# Redesigning a minibinder for a MurNAc-LAA domain protein

The target is a MurNAc-LAA domain-containing protein from Cloacibacillus.

Target sequence, possibly a single domain: MKKICIDAGHGGKDPGACAGGVREKDIALVVALKIGALLTDYEVVYTRMKDVYVGLSERARIANRAEADLFVSVHCNSAPSTSANGMEVYVHTTRSAASTRAAHAIYDRLLSASGLHGRGVKANDYAVLRETSMPAVLVELGFVSNDGDRAQLVSAAWQDRAAEAIAAGIIEAVGKP

Starting minibinder: RFSEDDFRRVIRRAESFVRQAESNPNPSKSERAALDRQQARAFEELDELKVSMRRSGLRSPALRREFVDILIALARLN

Here is the predicted structure of the unmutated complex.
């Protein structure tokens, strides 16, 4: 049975991005749990399932010890400019074929389902992408600092659509359990 | 054979725990340890429920929504 590690960003003492009474850590947790619940034919490992802090290297170690077939980190974005908006998906700067394929499978579906501006598949040297030993992506669901994105990010219906899109992308990337 | 009634029995048990935990918002150190153990057991039961739903073909959107709702409620306990 294939194994998916889902990483809800931040948590506990680290709220992540905050704006308008909304905390990134709460959105990330809810969407991560929704994604995992949809992966009914896969084993799912979470880096956290409640409001606790997990360090960046420990998140990677959890995925590595579990020998996950794919690592998906869930985040929200923020910027000093409140006009910055949209969703994006990151791979590590090595741009492995497997990570890139997973990122596009997720990105294309999330773009279609979210109704948000698409910012593309990008690369960055995030610790959780650098230190994981399997294909890995990081999803930026939208900007907490943007009023329009934030209204969607807190919507249960939007969270359902986002989670469905991400889960479908995971299934395409990993294949049959 | 695993049924929708079996599903709801597990859901109601988790809901009862959530209500119990919410009634004690400032637990003592020993109470917190007990709540953490009960929360861990509740997550284990929900994982077993997910497997049982898969094996029995119980995949309706309504049941999935109930499952997700209790999972989130459980995750939000402090």
């Amino acid at each position: 049975m294939k194994k998916i590690c889902i990483d809800a960003g931040h948590g506990g003492k680290d709220p992540g991005a905050c704006a308008g009474g909304v905390r990134e850590k709460d959105i990330a947790l809810v969407v991560a749990l929704k994604i995992g619940a949809l992966l009914t034919d896969y084993e799912v490992v979470y880096t956290r399932m409640k409001d606790v802090y997990v360090g960046l290297s420990e998140r990677a170690r959890i995925a590595n010890r579990a020998e996950a077939d794919l690592f998906v980190s869930v985040h929200c974005n923020s910027a000093p400019s409140t006009s910055a908006n949209g969703m994006e998906v990151y791979v590590h700067t090595t741009r492995s074929a497997a990570s890139t394929r997973a990122a596009h499978a997720i990105y294309d579906r999330l773009l279609s389902a979210s109704g948000l501006h698409g910012r593309g598949v990008k690369a960055n040297d995030y610790a959780v992408l650098r230190e994981t030993s399997m294909p890995a992506v990081l999803v930026e669901l939208g900007f907490v600092s943007n009023d329009g994105d934030r209204a969607q990010l807190v919507s249960a219906a939007w969270q359902d659509r986002a989670a469905e899109a991400i889960a479908a992308g995971i299934i395409e990337a990993v294949g049959k359990p | 054979r695993f049924s929708e009634d079996d599903f709801r029995r597990v859901i109601r048990r988790a809901e009862s725990f959530v209500r119990q935990a919410e009634s004690n918002p400032n637990p003592s150190k020993s109470e917190r340890a007990a709540l953490d153990r009960q929360q861990a057991r509740a997550f284990e039961e929900l994982d077993e429920l997910k497997v049982s739903m898969r094996r029995s073909g119980l995949r309706s959107p309504a049941l999935r929504r109930e499952f997700v709702d209790i999972l989130i409620a459980l995750a939000r306990l402090n």

All structures and binding outcomes here are computed predictions, not laboratory measurements.

1. Does p.Glu48Gln/p.Val51Arg compromise recognition of the target? No, predicted recognition is about the same. These replacements remove a negative charge and add a positive one on the binder's helix 2, but neither position makes lasting contact with the target before or after. The starting design remains the template, the best design so far and the one each round builds on.

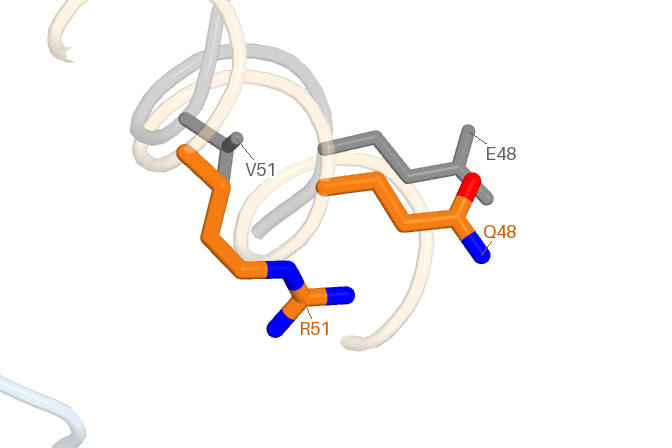
The p.Glu48Gln/p.Val51Arg sites, with old side chains in gray and new ones in orange; target residues, blue in close-ups, are too distant to appear. The close-ups each come from a single predicted structure, whose polar contacts are dashed; the text counts only contacts that most of the models share.

2. Should p.Lys50Asn/p.Phe67Val/p.Ala75Gln be avoided? Yes, predicted binding drops. On helix 2, the binder's Lys50 hydrogen-bonds to the target backbone at Gly36 and Leu39 and rests against Thr40. The variant docks differently, with Asn50 beside target Met49. On helix 3, the smaller Val67 loses the phenylalanine's contact with target Ala37, while Gln75 gains a hydrogen bond to target Asp26. No single replacement can be blamed, and none is kept.

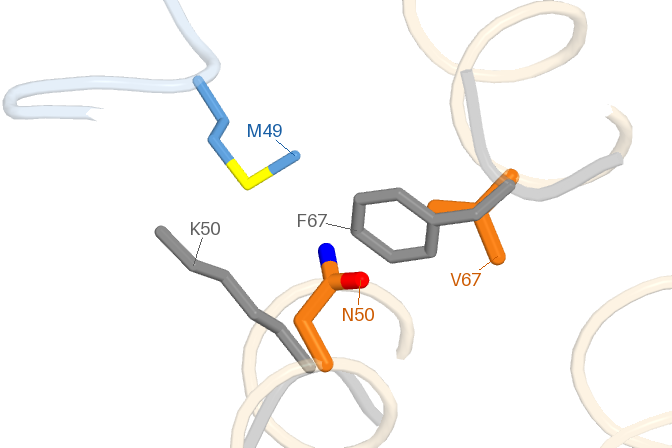
The p.Lys50Asn/p.Phe67Val sites with target Met49, the old binder overlaid on the new pose.

3. If we swap in p.Phe43Leu, does the binder hold onto the target any differently? Yes, its predicted hold is far weaker. Phe43, on helix 2, lies against target Met49, whereas leucine leans on target Lys50. The binder's own Lys50 also loses its hydrogen bonds to the target backbone. Aromatic rings pair well with methionine, and this pairing may help seat the helix. The template keeps Phe43.

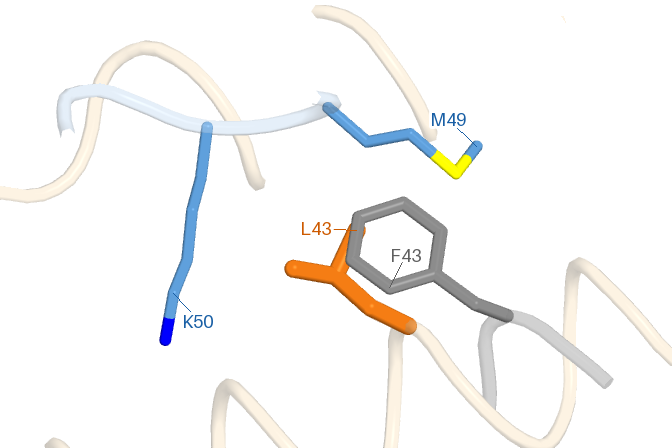
The p.Phe43Leu site with target Met49 and Lys50.

4. Is p.Gln20Arg/p.Asp36Arg expected to improve, impair or maintain binding? It likely impairs it. Position 20, on helix 1, has no stable target contact with either side chain. Asp36, on helix 2, only grazes target Lys50, and Arg36 finds no partner. Turning a negative charge positive near that lysine could be unfavorable, but the contacts explain little here. The template is unchanged.

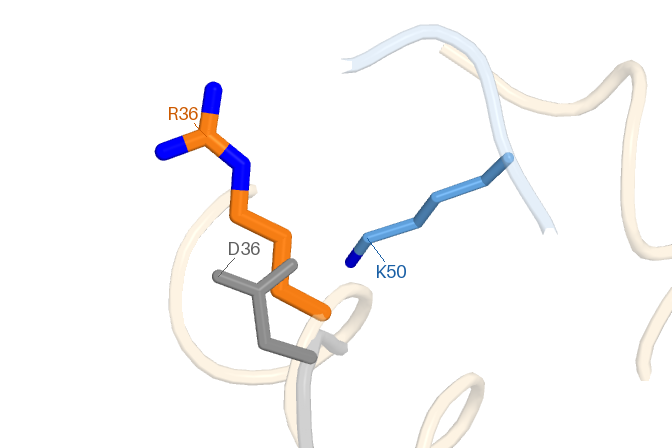
The p.Asp36Arg site with target Lys50.

5. After p.Lys50Val/p.Arg59His/p.Ala75Lys, how well does this binder bind? Far less well, according to the prediction. A valine side chain cannot donate the hydrogen bonds that binder Lys50 makes, and the mostly neutral histidine is a poor substitute for loop residue Arg59 in its salt bridge with target Asp41. Lys75 adds bulk and charge where alanine only brushes the target. The variant has no reliable docking position, so its contacts are unknown, and it is set aside.

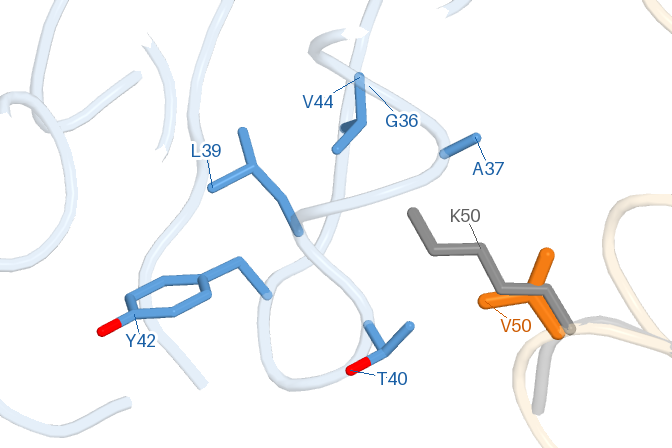
The p.Lys50Val site, with the variant overlaid on the earlier pose beside target Gly36, Ala37, Leu39 and Thr40.

6. Does p.Ile72Val compromise recognition of the target? Yes, predicted recognition suffers greatly. Ile72, on helix 3, nestles against target Val30 and Lys34, and valine, one carbon smaller, still reaches both. Farther away, binder Gln39 loses its hydrogen bond to target Lys50, and binder Arg54 parts from target Thr40. A looser fit might disturb the wider interface, though the local contacts do not explain so large a drop. Ile72 stays.

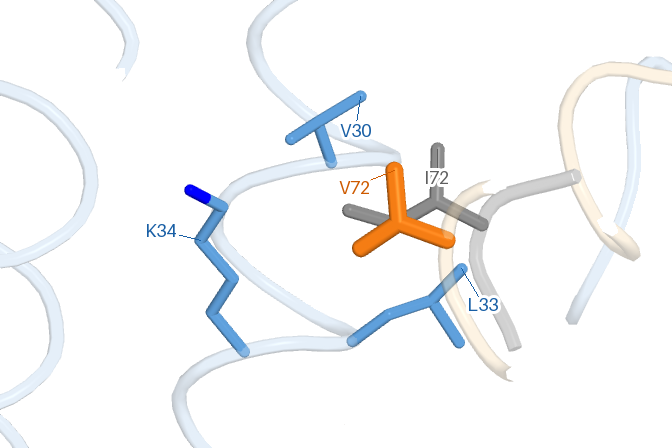
The p.Ile72Val site with target Val30, Leu33 and Lys34.

7. Should p.Ile72Ala be avoided? Yes, predicted binding falls sharply. Alanine leaves only a methyl group where isoleucine meets target Val30 and Lys34, and the binder can no longer be placed with confidence. Together with the valine result, this suggests that helix 3 needs substantial nonpolar bulk here. The template retains its isoleucine.

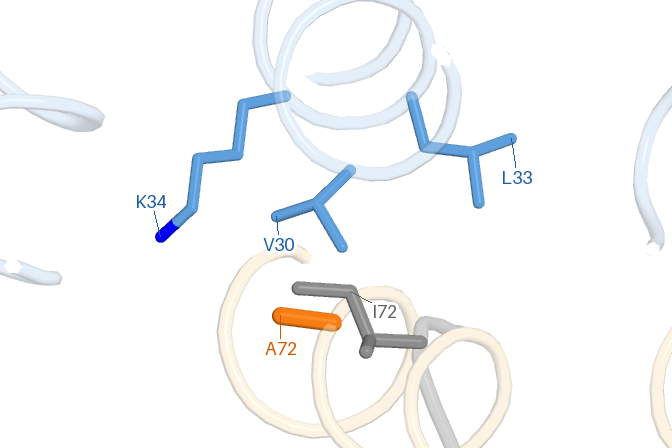
The p.Ile72Ala site with target Val30, Leu33 and Lys34.

8. If we swap in p.Leu71His, does the binder hold on any differently? Yes, it is predicted to lose much of its grip. Leu71, on helix 3, sits against target Leu33, while histidine merely skims Leu33 and Ala37. Binder Lys50 also trades its backbone partner, target Gly36, for Tyr42, and binder Arg54 leaves target Thr40. A flat, polar ring probably suits this nonpolar patch poorly, and Leu71 remains.

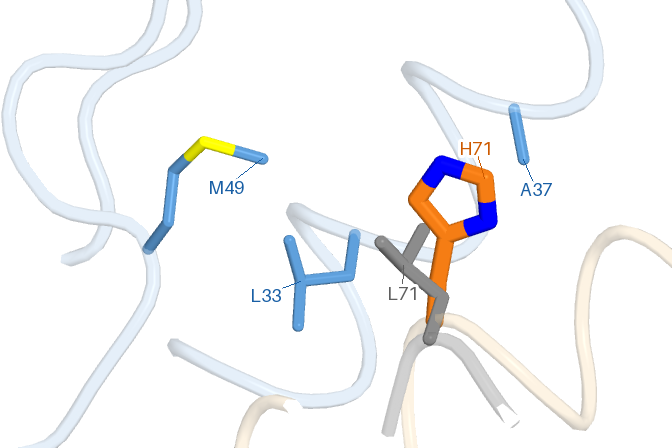
The p.Leu71His site with target Leu33, Ala37 and Met49.

9. Would p.Phe43His/p.Lys50Ala/p.Ile72Leu improve, impair or maintain binding? It is predicted to impair it. The binder shifts: His43 meets target Lys50 instead of Met49, and Ala50, unable to make the lysine's hydrogen bonds, lands on Met49. Leu72 keeps target Val30 and Lys34 and adds Leu33. Binder Asp47 gains a salt bridge to target Lys50, but binder Gln39 loses its hydrogen bond there, and Arg54 leaves target Thr40 and Asp41. The new contacts apparently fail to offset the losses, and the template stands.

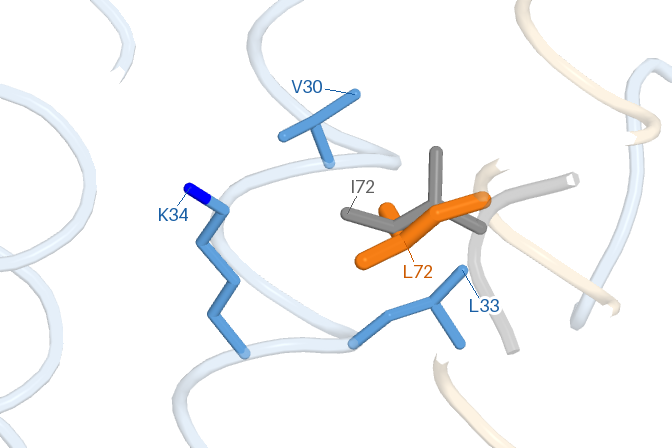
The p.Ile72Leu site with target Val30, Leu33 and Lys34.

10. After p.Gln39Tyr/p.Arg54Leu/p.Arg59Lys, how well does this binder bind? It is expected to bind much less well. Tyr39 hardly reaches target Lys50, the glutamine's hydrogen-bond partner. Arg54, on helix 2, lies against target Met1, Thr40 and Asp41, but Leu54 meets Tyr42 and Glu43 in a shifted pose. Lys59 preserves the salt bridge to target Asp41. However, binder Lys50 exchanges target Gly36 and Leu39 for Val44, and Phe67 leaves target Ala37. The shift may account for the drop, and all three replacements are discarded.

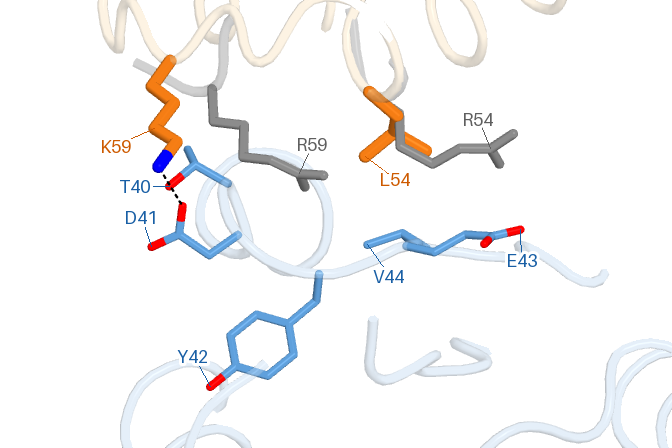
The p.Arg54Leu/p.Arg59Lys sites with target Thr40 through Val44, the old binder overlaid on the new pose.

11. Does p.Phe43Tyr/p.Arg59His/p.Phe67Leu compromise recognition of the target? Yes, modelled recognition is far poorer. Tyr43 stays on target Met49 and adds a hydrogen bond to its backbone, but His59 gives up the salt bridge to target Asp41, and Leu67 loses target Ala37. Binder Gln39, Lys50 and Leu71 each lose a contact too. The added hydrogen bond seems too little to compensate, although the tyrosine's own effect cannot be separated out. Nothing carries forward.

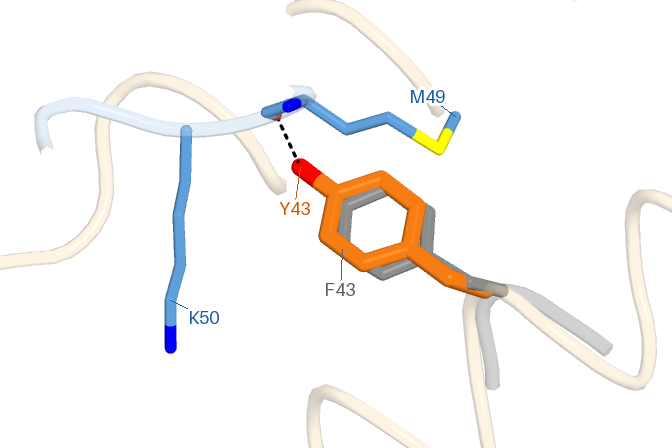
The p.Phe43Tyr site with target Met49 and Lys50.

12. Should p.Ser56Ala/p.Arg64Tyr/p.Arg65Lys be avoided? No, it boosts predicted binding. On helix 3, Arg64 only brushes target Leu38, whereas Tyr64 settles against Ala37 and Leu38. Lys65 drops the arginine's salt bridge to target Asp160, and binder Arg54 leaves target Thr40. Position 56, on helix 2, has no lasting contact either way, though alanine generally favors helices. Better nonpolar packing is a plausible explanation, but the three effects cannot be separated. This variant becomes the template.

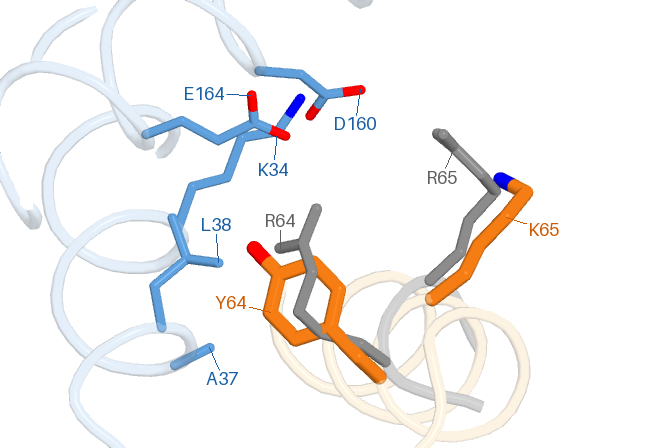
The p.Arg64Tyr/p.Arg65Lys sites with target Lys34, Ala37, Leu38, Asp160 and Glu164.

13. If we swap p.Ile72Val into this template, does the binder hold on any differently? Yes, its predicted hold weakens. Isoleucine touches target Val30 and Lys34, while valine now reaches only Val30. The penalty is milder than in round 6, but a loss in both backgrounds suggests that the extra carbon helps fill this spot. Ile72 is retained.

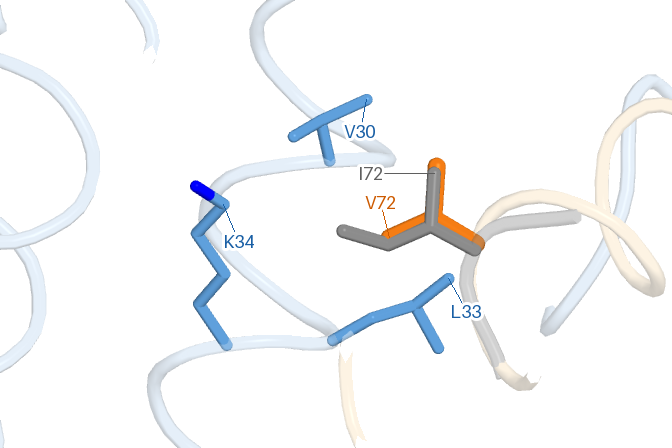
The p.Ile72Val site in the updated template, with target Val30, Leu33 and Lys34.

14. Is p.Ala40Asp/p.Asp47Met expected to improve, impair or maintain binding? It likely improves it. Neither of these helix 2 positions has a stable target partner in the template. Asp40 now forms a salt bridge with target Lys50, as binder Gln39 loses its hydrogen bond to that lysine, and the flexible, nonpolar Met47 lies against target Met49. Both new side chains suit their neighbors, so either or both could drive the gain. The pair joins the template.

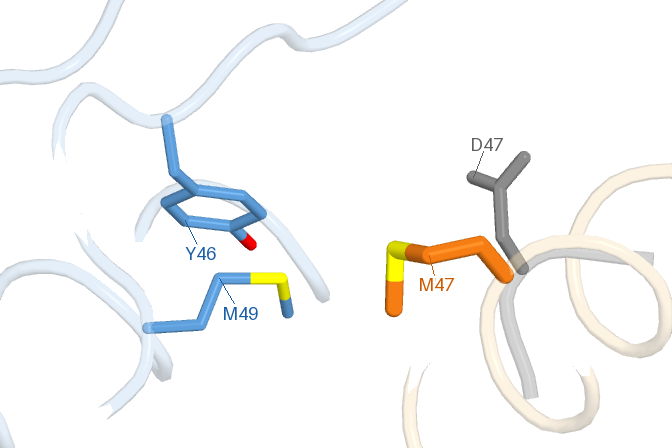
The p.Asp47Met site with target Tyr46 and Met49.

15. After p.Tyr64Leu, how well does this binder bind? Better than before, the prediction says. In the current template, Tyr64 on helix 3 rests against target Thr40, a change from its partners in round 12, and leucine keeps that contact. The contacts therefore do not explain the gain, though a compact, helix-friendly nonpolar residue may fit more comfortably. Leu64 is carried forward.

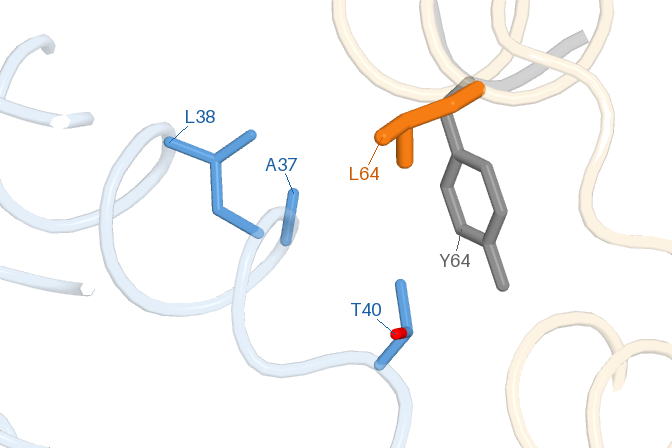
The p.Tyr64Leu site with target Ala37, Leu38 and Thr40.

The best design overall comes from round 15 and is predicted to bind far better than the start, with a confidently modelled interface. It carries p.Ala40Asp/p.Asp47Met/p.Ser56Ala/p.Arg64Leu/p.Arg65Lys.

Final sequence: RFSEDDFRRVIRRAESFVRQAESNPNPSKSERAALDRQQDRAFEELMELKVSMRRAGLRSPALLKEFVDILIALARLN

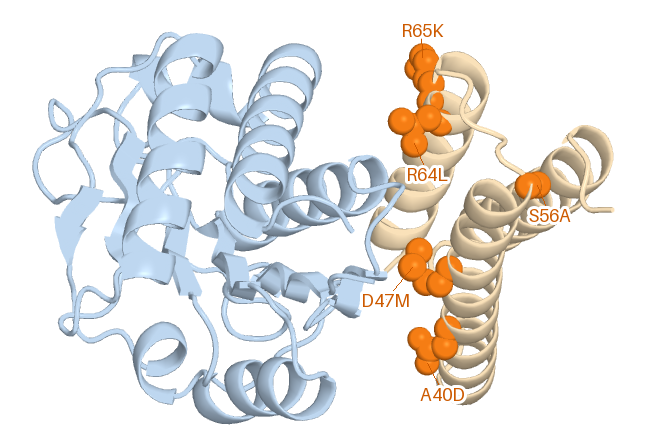
The whole final complex, with the target in pale blue, the binder in pale orange and side chains that differ from the start as orange spheres.

So what does this target want from a binder? The predictions favor a nonpolar face on helix 3, with Phe67 on target Ala37, Leu71 on Leu33, Ile72 on Val30 and Leu33, and Ala75 on Leu29. At binder position 64, beside target Thr40, they prefer leucine to tyrosine. On helix 2, they favor aromatic Phe43 and nonpolar Met47 around target Met49, with acidic Asp40 next to target Lys50.

The favored designs also keep long, positively charged side chains: binder Lys50 bonds to the target backbone at Gly36 and Leu39, Arg54 rests on target Met1 and Asp41, and Arg59 pairs with that aspartate. These three positions, like 40, 47 and 67, change only in combinations, so their individual importance is less certain.

The clearest things to avoid, by these predictions, are shrinking Ile72, putting polar histidine at 71 and trading the ring of Phe43 for leucine. Combinations that move the binder from its pose also fare worse, even when they create new contacts.